# Reshaping a minibinder against ribonuclease VapC

The target, ribonuclease VapC from Candidatus Gottesmanbacteria (possibly a single domain): MFVDTNIFVDFLRGRDDAVSFFESHQTAVKTSVIVELELIDGLKSKRDIAVLQKHLFGLFDITIIQINDEISAKAESIFKDYRHSHGISINDSLIAATAISIGEPLITHNKKHFSFIRGFQSVNPY

The starting 90-residue minibinder: GFEERAEEIFEEVMEKREERFEELYKEAGGDEDDLKYVKKAERRFASAAVRYYFRVLWTNDEELLETFAEELEKALEEAADEARRYLARR

The site is mostly helical. Hydrophobic target residues, including Phe11, Leu12, Val51, Leu56, Leu59 and Phe60, lie alongside the more polar Glu23, Arg47, Lys54 and His55. The binder's second helix covers most of the hydrophobic surface, while its first meets target Arg47, Lys54 and His55. All structures and outcomes here are computed predictions, not measurements. Each trial starts from the best design so far.

## Trial 1: Position 47

Changing binder serine 47 to asparagine makes the design rank worse. The serine, in helix 2, fits against target Phe11 and Phe60 and hydrogen-bonds to Glu23. With asparagine there is no reliable pose to inspect, so I can only suspect that the larger amide lacks room.

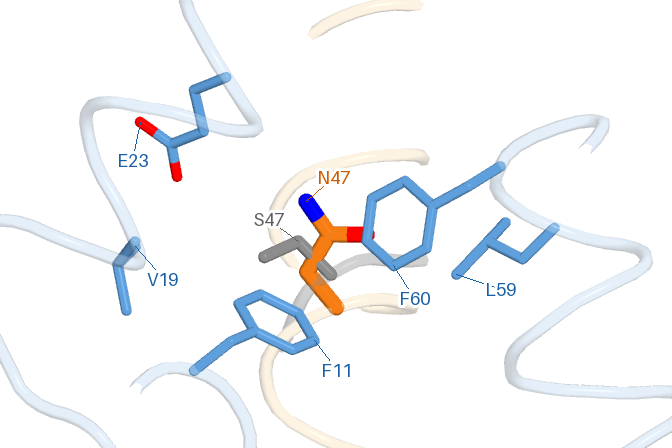
Serine 47 (gray, the old side chain) to asparagine (orange, the new), with target Phe11, Glu23 and Phe60 in blue. These views use one predicted model apiece and draw its polar contacts as dashes; the discussion ignores those that don't recur across predictions.

## Trial 2: Position 51

Binder arginine 51 to leucine ranks worse. The arginine lies along target Phe11, Leu12 and Val19. Leucine keeps the first two but trades Val19 for Gly14, and binder Ser47 loses target Phe60. Even among hydrophobic neighbours, arginine's reach or charged tip seems useful.

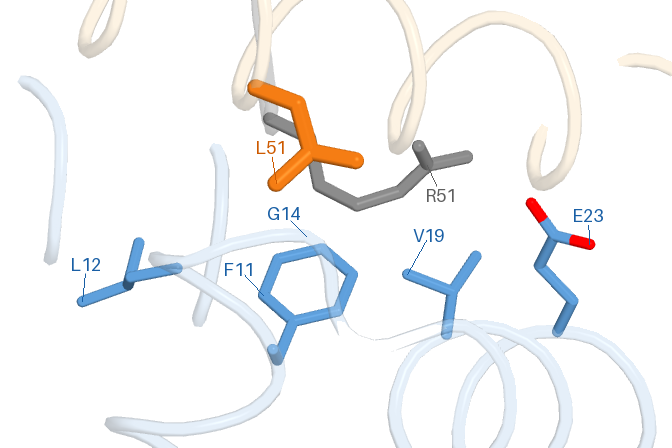
Arginine 51 to leucine, with target Phe11, Leu12, Gly14, Val19 and Glu23.

## Trial 3: Positions 4, 50 and 58

Together, binder glutamate 4 to valine, valine 50 to isoleucine and tryptophan 58 to glutamate rank better, and all are carried forward. Ile50 keeps target His55 and adds Leu56, plausibly filling space with its extra carbon. Position 4 only grazes target Arg47 either way, while Glu58 gives up the tryptophan's packing against target Leu12 and Arg13.

Elsewhere, binder Arg17 reaches target Leu59, binder Glu7 loses its salt bridge to target Arg47, and binder Ser47 leaves target Phe60. Ile50 is the tempting explanation, but no substitution can take the credit alone.

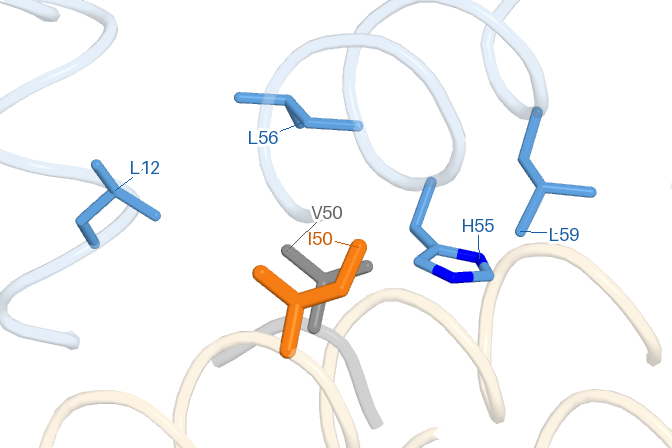
Valine 50 to isoleucine, with target Leu12, His55, Leu56 and Leu59.

## Trial 4: Position 42

With binder glutamate 42 to glutamine, the design ranks about the same, so glutamate stays. Both side chains merely brush target Leu59, and the charge appears to matter little.

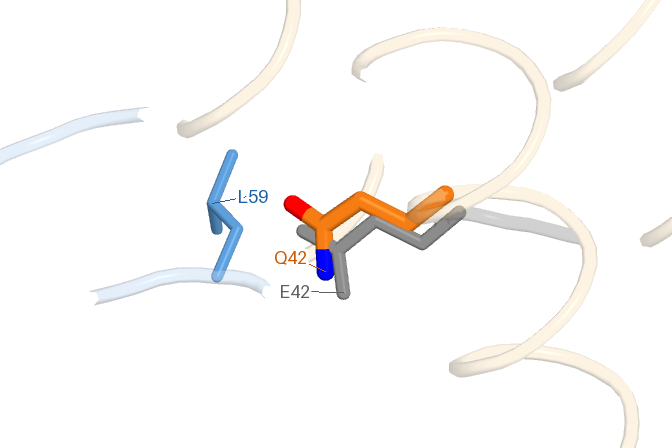
Glutamate 42 to glutamine, beside target Leu59.

## Trial 5: Position 4

Reverting binder valine 4 to glutamate leaves the ranking essentially unchanged, and valine remains. The glutamate turns a glancing contact with target Arg47 into a salt bridge, without evident benefit. The gain in trial 3 therefore probably comes from position 50, 58 or both.

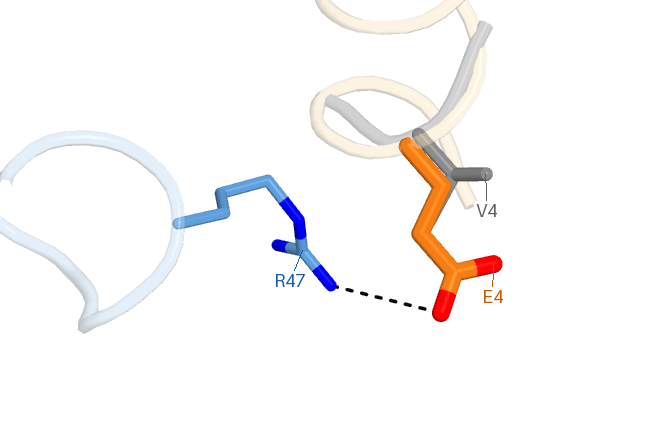
Valine 4 to glutamate, beside target Arg47.

## Trial 6: Position 10

Binder phenylalanine 10 to alanine ranks far worse. The ring extends from helix 1 onto target Val51 and His55, and without it the prediction settles on no convincing pose. A methyl group presumably cannot cover enough surface to anchor this helix.

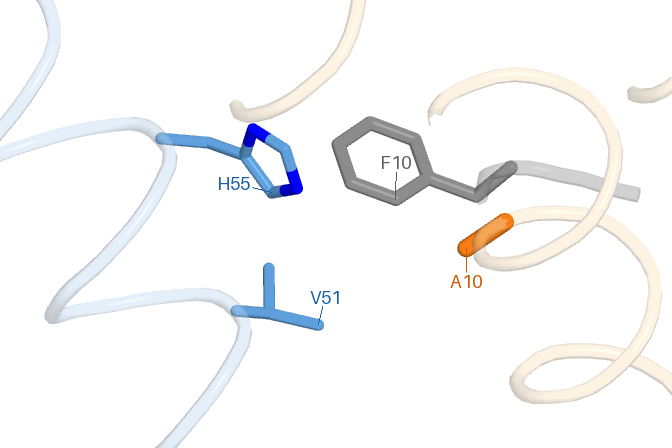
Phenylalanine 10 to alanine, with target Val51 and His55.

## Trial 7: Position 7

The design with binder glutamate 7 to phenylalanine ranks better and becomes the best design so far. Glutamate rests only against target Arg47, whereas the ring also reaches Val51. This likely extends the hydrophobic patch beside binder Phe10, outweighing the loss of a salt bridge between binder Arg51 and target Glu23.

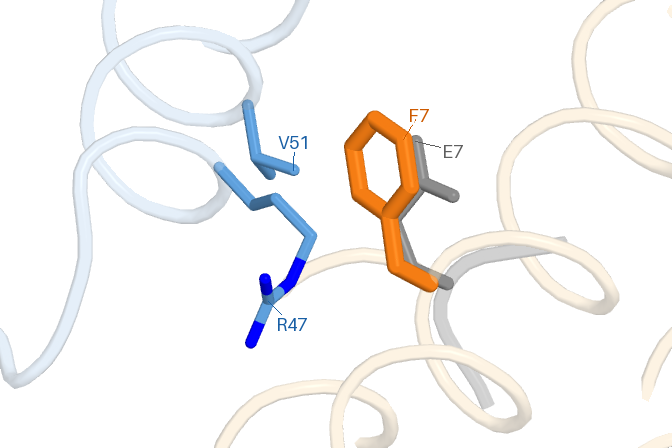
Glutamate 7 to phenylalanine, with target Arg47 and Val51.

## Trial 8: Positions 3, 7 and 10

Combining binder glutamate 3 to isoleucine, phenylalanine 7 to histidine and phenylalanine 10 to leucine gives a design that ranks worse. His7 keeps target Arg47 but loses Val51, and Leu10 keeps target Val51 but loses His55. Position 3 stays peripheral, skimming target Ser45 instead of Arg47. Binder Tyr53 gains packing against target Asp48. Thinner coverage by helix 1 is the likely cost, though the substitutions cannot be separated.

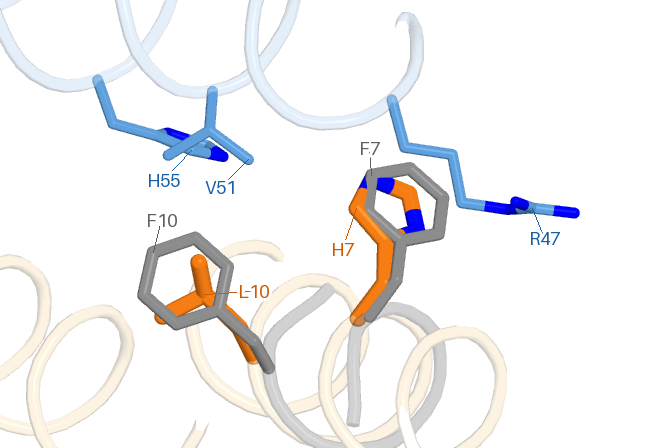
Phenylalanine 7 to histidine and phenylalanine 10 to leucine, with target Arg47, Val51 and His55.

## Trial 9: Position 46

Binder alanine 46 to lysine ranks worse. Both touch target Leu59, but the surroundings shift. Binder Ile50 exchanges target Leu56 for Phe11, binder Arg43 swaps a salt bridge with target Asp61 for a hydrogen bond to the Phe22 backbone, and binder Arg51 regains target Glu23. The long, charged side chain may alter how helix 2 sits.

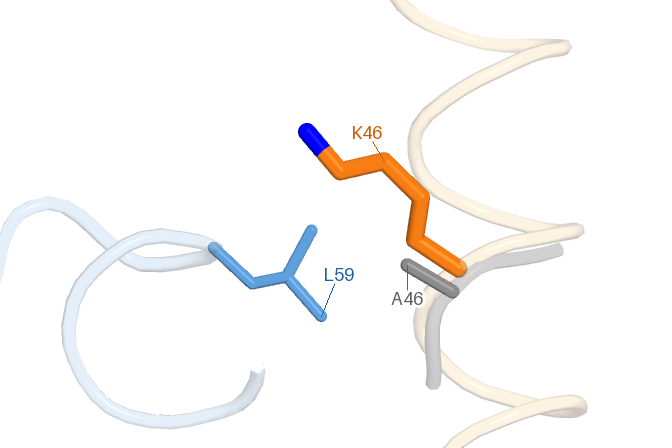
Alanine 46 to lysine, beside target Leu59.

## Trial 10: Position 57

After the substitution of binder leucine 57 to valine, the design ranks better, and valine is kept. Leucine scarcely reaches target Asp48, while Val57 makes a backbone hydrogen bond with Lys44 in a target loop.

Along helix 2, binder Ile50 adds target Leu59, binder Arg51 pairs with target Glu23, and binder Arg43 trades target Asp61 for the Phe22 backbone. The shorter side chain may let the helix settle closer. Both arginine changes also occur in trial 9, so they are unlikely to explain the gain alone.

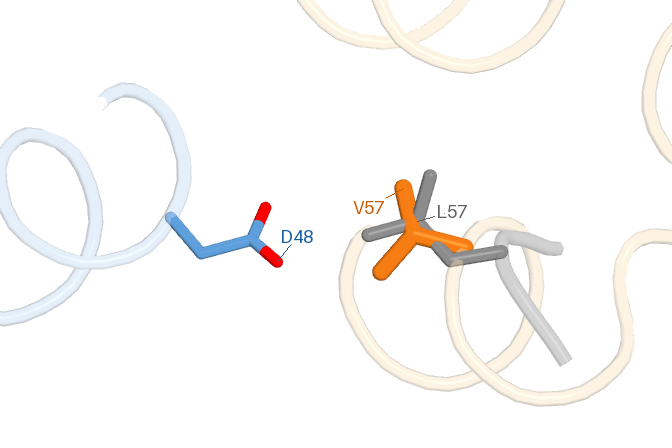
Leucine 57 to valine, beside target Asp48.

## Trial 11: Position 58

Binder glutamate 58 to serine ranks about level and is not kept. Either residue makes a backbone hydrogen bond with target Lys44, an interaction that apparently needs no particular side chain.

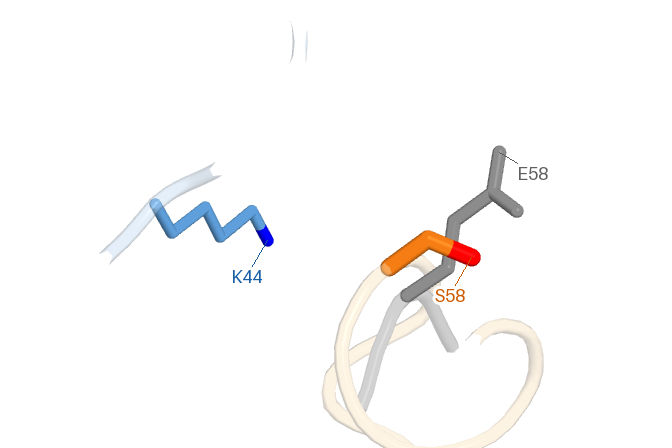
Glutamate 58 to serine, beside target Lys44.

## Trial 12: Position 54

Changing binder phenylalanine 54 to valine makes the design rank worse. The ring nestles among target Leu12, Leu43, Asp48, Val51 and Leu52. Valine only grazes Leu12, probably leaving this largely hydrophobic pocket unfilled. Among other shifts, binder Glu11 loses its salt bridge to target Lys54, and binder Ile50 loses target Leu59.

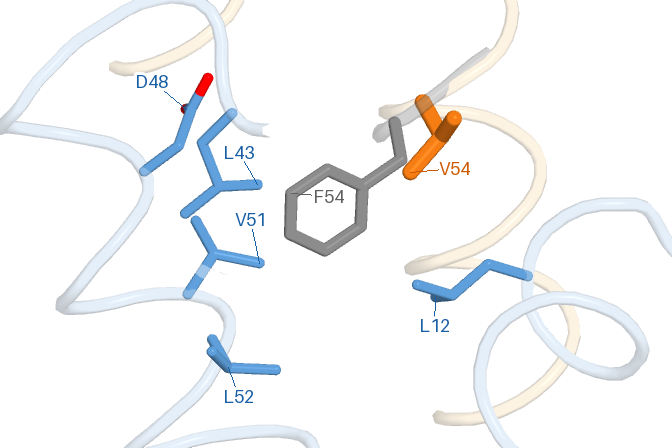
Phenylalanine 54 to valine, with target Leu12, Leu43, Asp48, Val51 and Leu52.

## Trial 13: Positions 7, 10 and 54

Binder phenylalanine 7 to histidine, phenylalanine 10 to histidine and phenylalanine 54 to glutamine together rank far worse. His7 loses target Val51, His10 still meets target Val51 and His55, and Gln54 hardly reaches target Leu12 and Leu43. Smaller, polar groups probably suit these greasy surfaces poorly, but their individual costs are unknown.

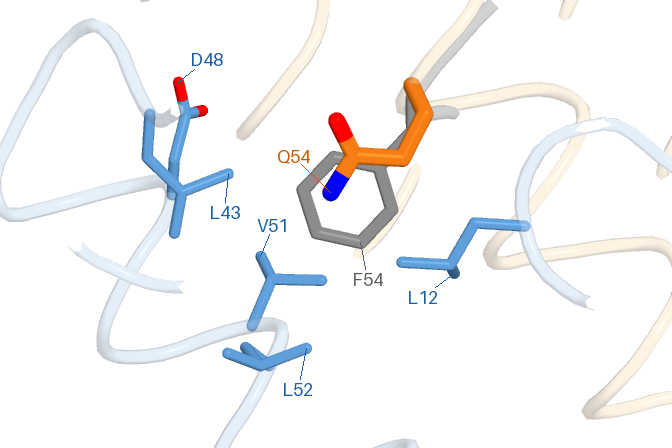
Phenylalanine 54 to glutamine, with target Leu12, Leu43, Asp48, Val51 and Leu52.

## Trial 14: Position 4

Binder valine 4 to tryptophan ranks much the same, so valine stays. The indole lies against target Arg47, which valine barely reaches. Like the earlier salt bridge, extra contact at this edge seems to add little.

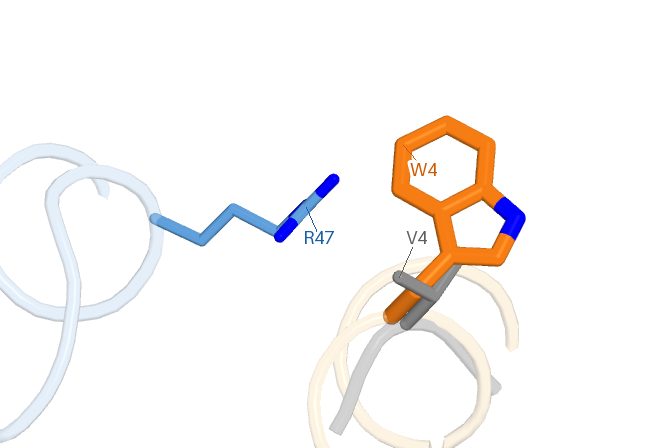
Valine 4 to tryptophan, beside target Arg47.

## Trial 15: Positions 7, 44 and 46

With binder phenylalanine 7 to leucine, arginine 44 to isoleucine and alanine 46 to leucine, the design ranks far worse. Leu7 holds target Arg47 but loses Val51, position 44 still only skims target Glu23, and Leu46 keeps target Leu59. Backbone hydrogen bonds disappear between binder Arg43 and target Leu59, and between binder Val57 and target Lys44. The lost ring and added bulk at 46 could both contribute.

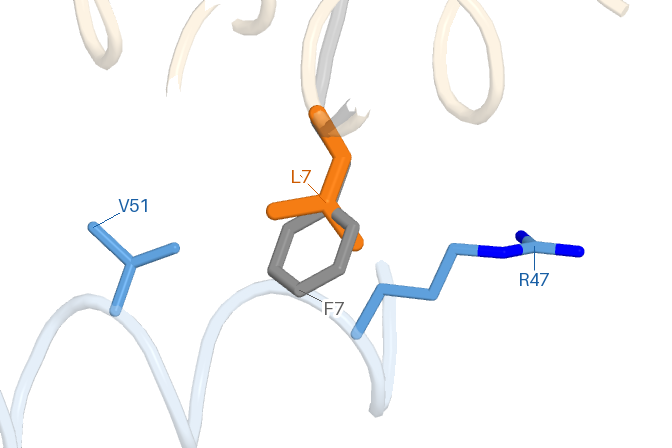
Phenylalanine 7 to leucine, with target Arg47 and Val51.

## Trial 16: Position 3

Binder glutamate 3 to tyrosine makes no real difference to the ranking and is not adopted. Glutamate brushes target Lys44 and Arg47. Tyrosine rests against Lys44, but binder Val57 and Glu58 lose their backbone hydrogen bonds to that residue, so the effects may cancel.

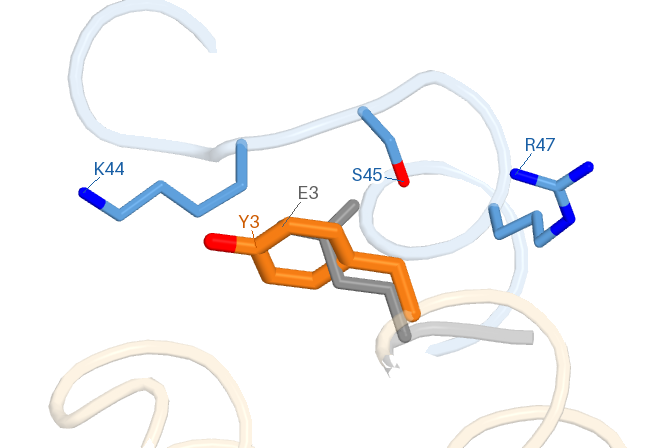
Glutamate 3 to tyrosine, with target Lys44, Ser45 and Arg47.

## The resulting design

The best design overall comes from trial 10 and ranks far better than the start. It carries Val4, Phe7, Ile50, Val57 and Glu58.

Its sequence: GFEVRAFEIFEEVMEKREERFEELYKEAGGDEDDLKYVKKAERRFASAAIRYYFRVVETNDEELLETFAEELEKALEEAADEARRYLARR

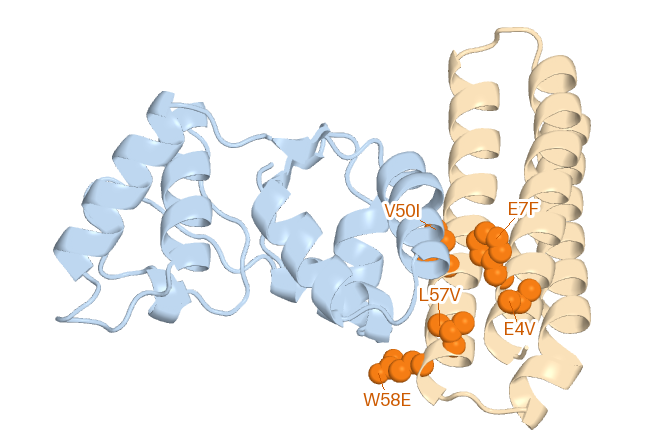
The final complex, with the target pale blue, the binder pale orange and side chains that differ from the start as orange spheres.

## What this target wants

The predictions favor phenylalanines at binder positions 7 and 10, covering target Arg47, Val51 and His55, and another at 54 in the leucine-lined pocket. Along helix 2 they favor small residues at 46 and 47, arginine at 51 within reach of target Glu23, and valine over leucine at 57. Isoleucine at 50 appears to suit target Leu56 and Leu59, although it is never tested alone.

Binder positions 3, 4, 42 and 58 tolerate the single substitutions tried, without gain. The predictions argue against replacing the three rings with smaller or polar side chains, enlarging positions 46 or 47, and exchanging Arg51 for leucine.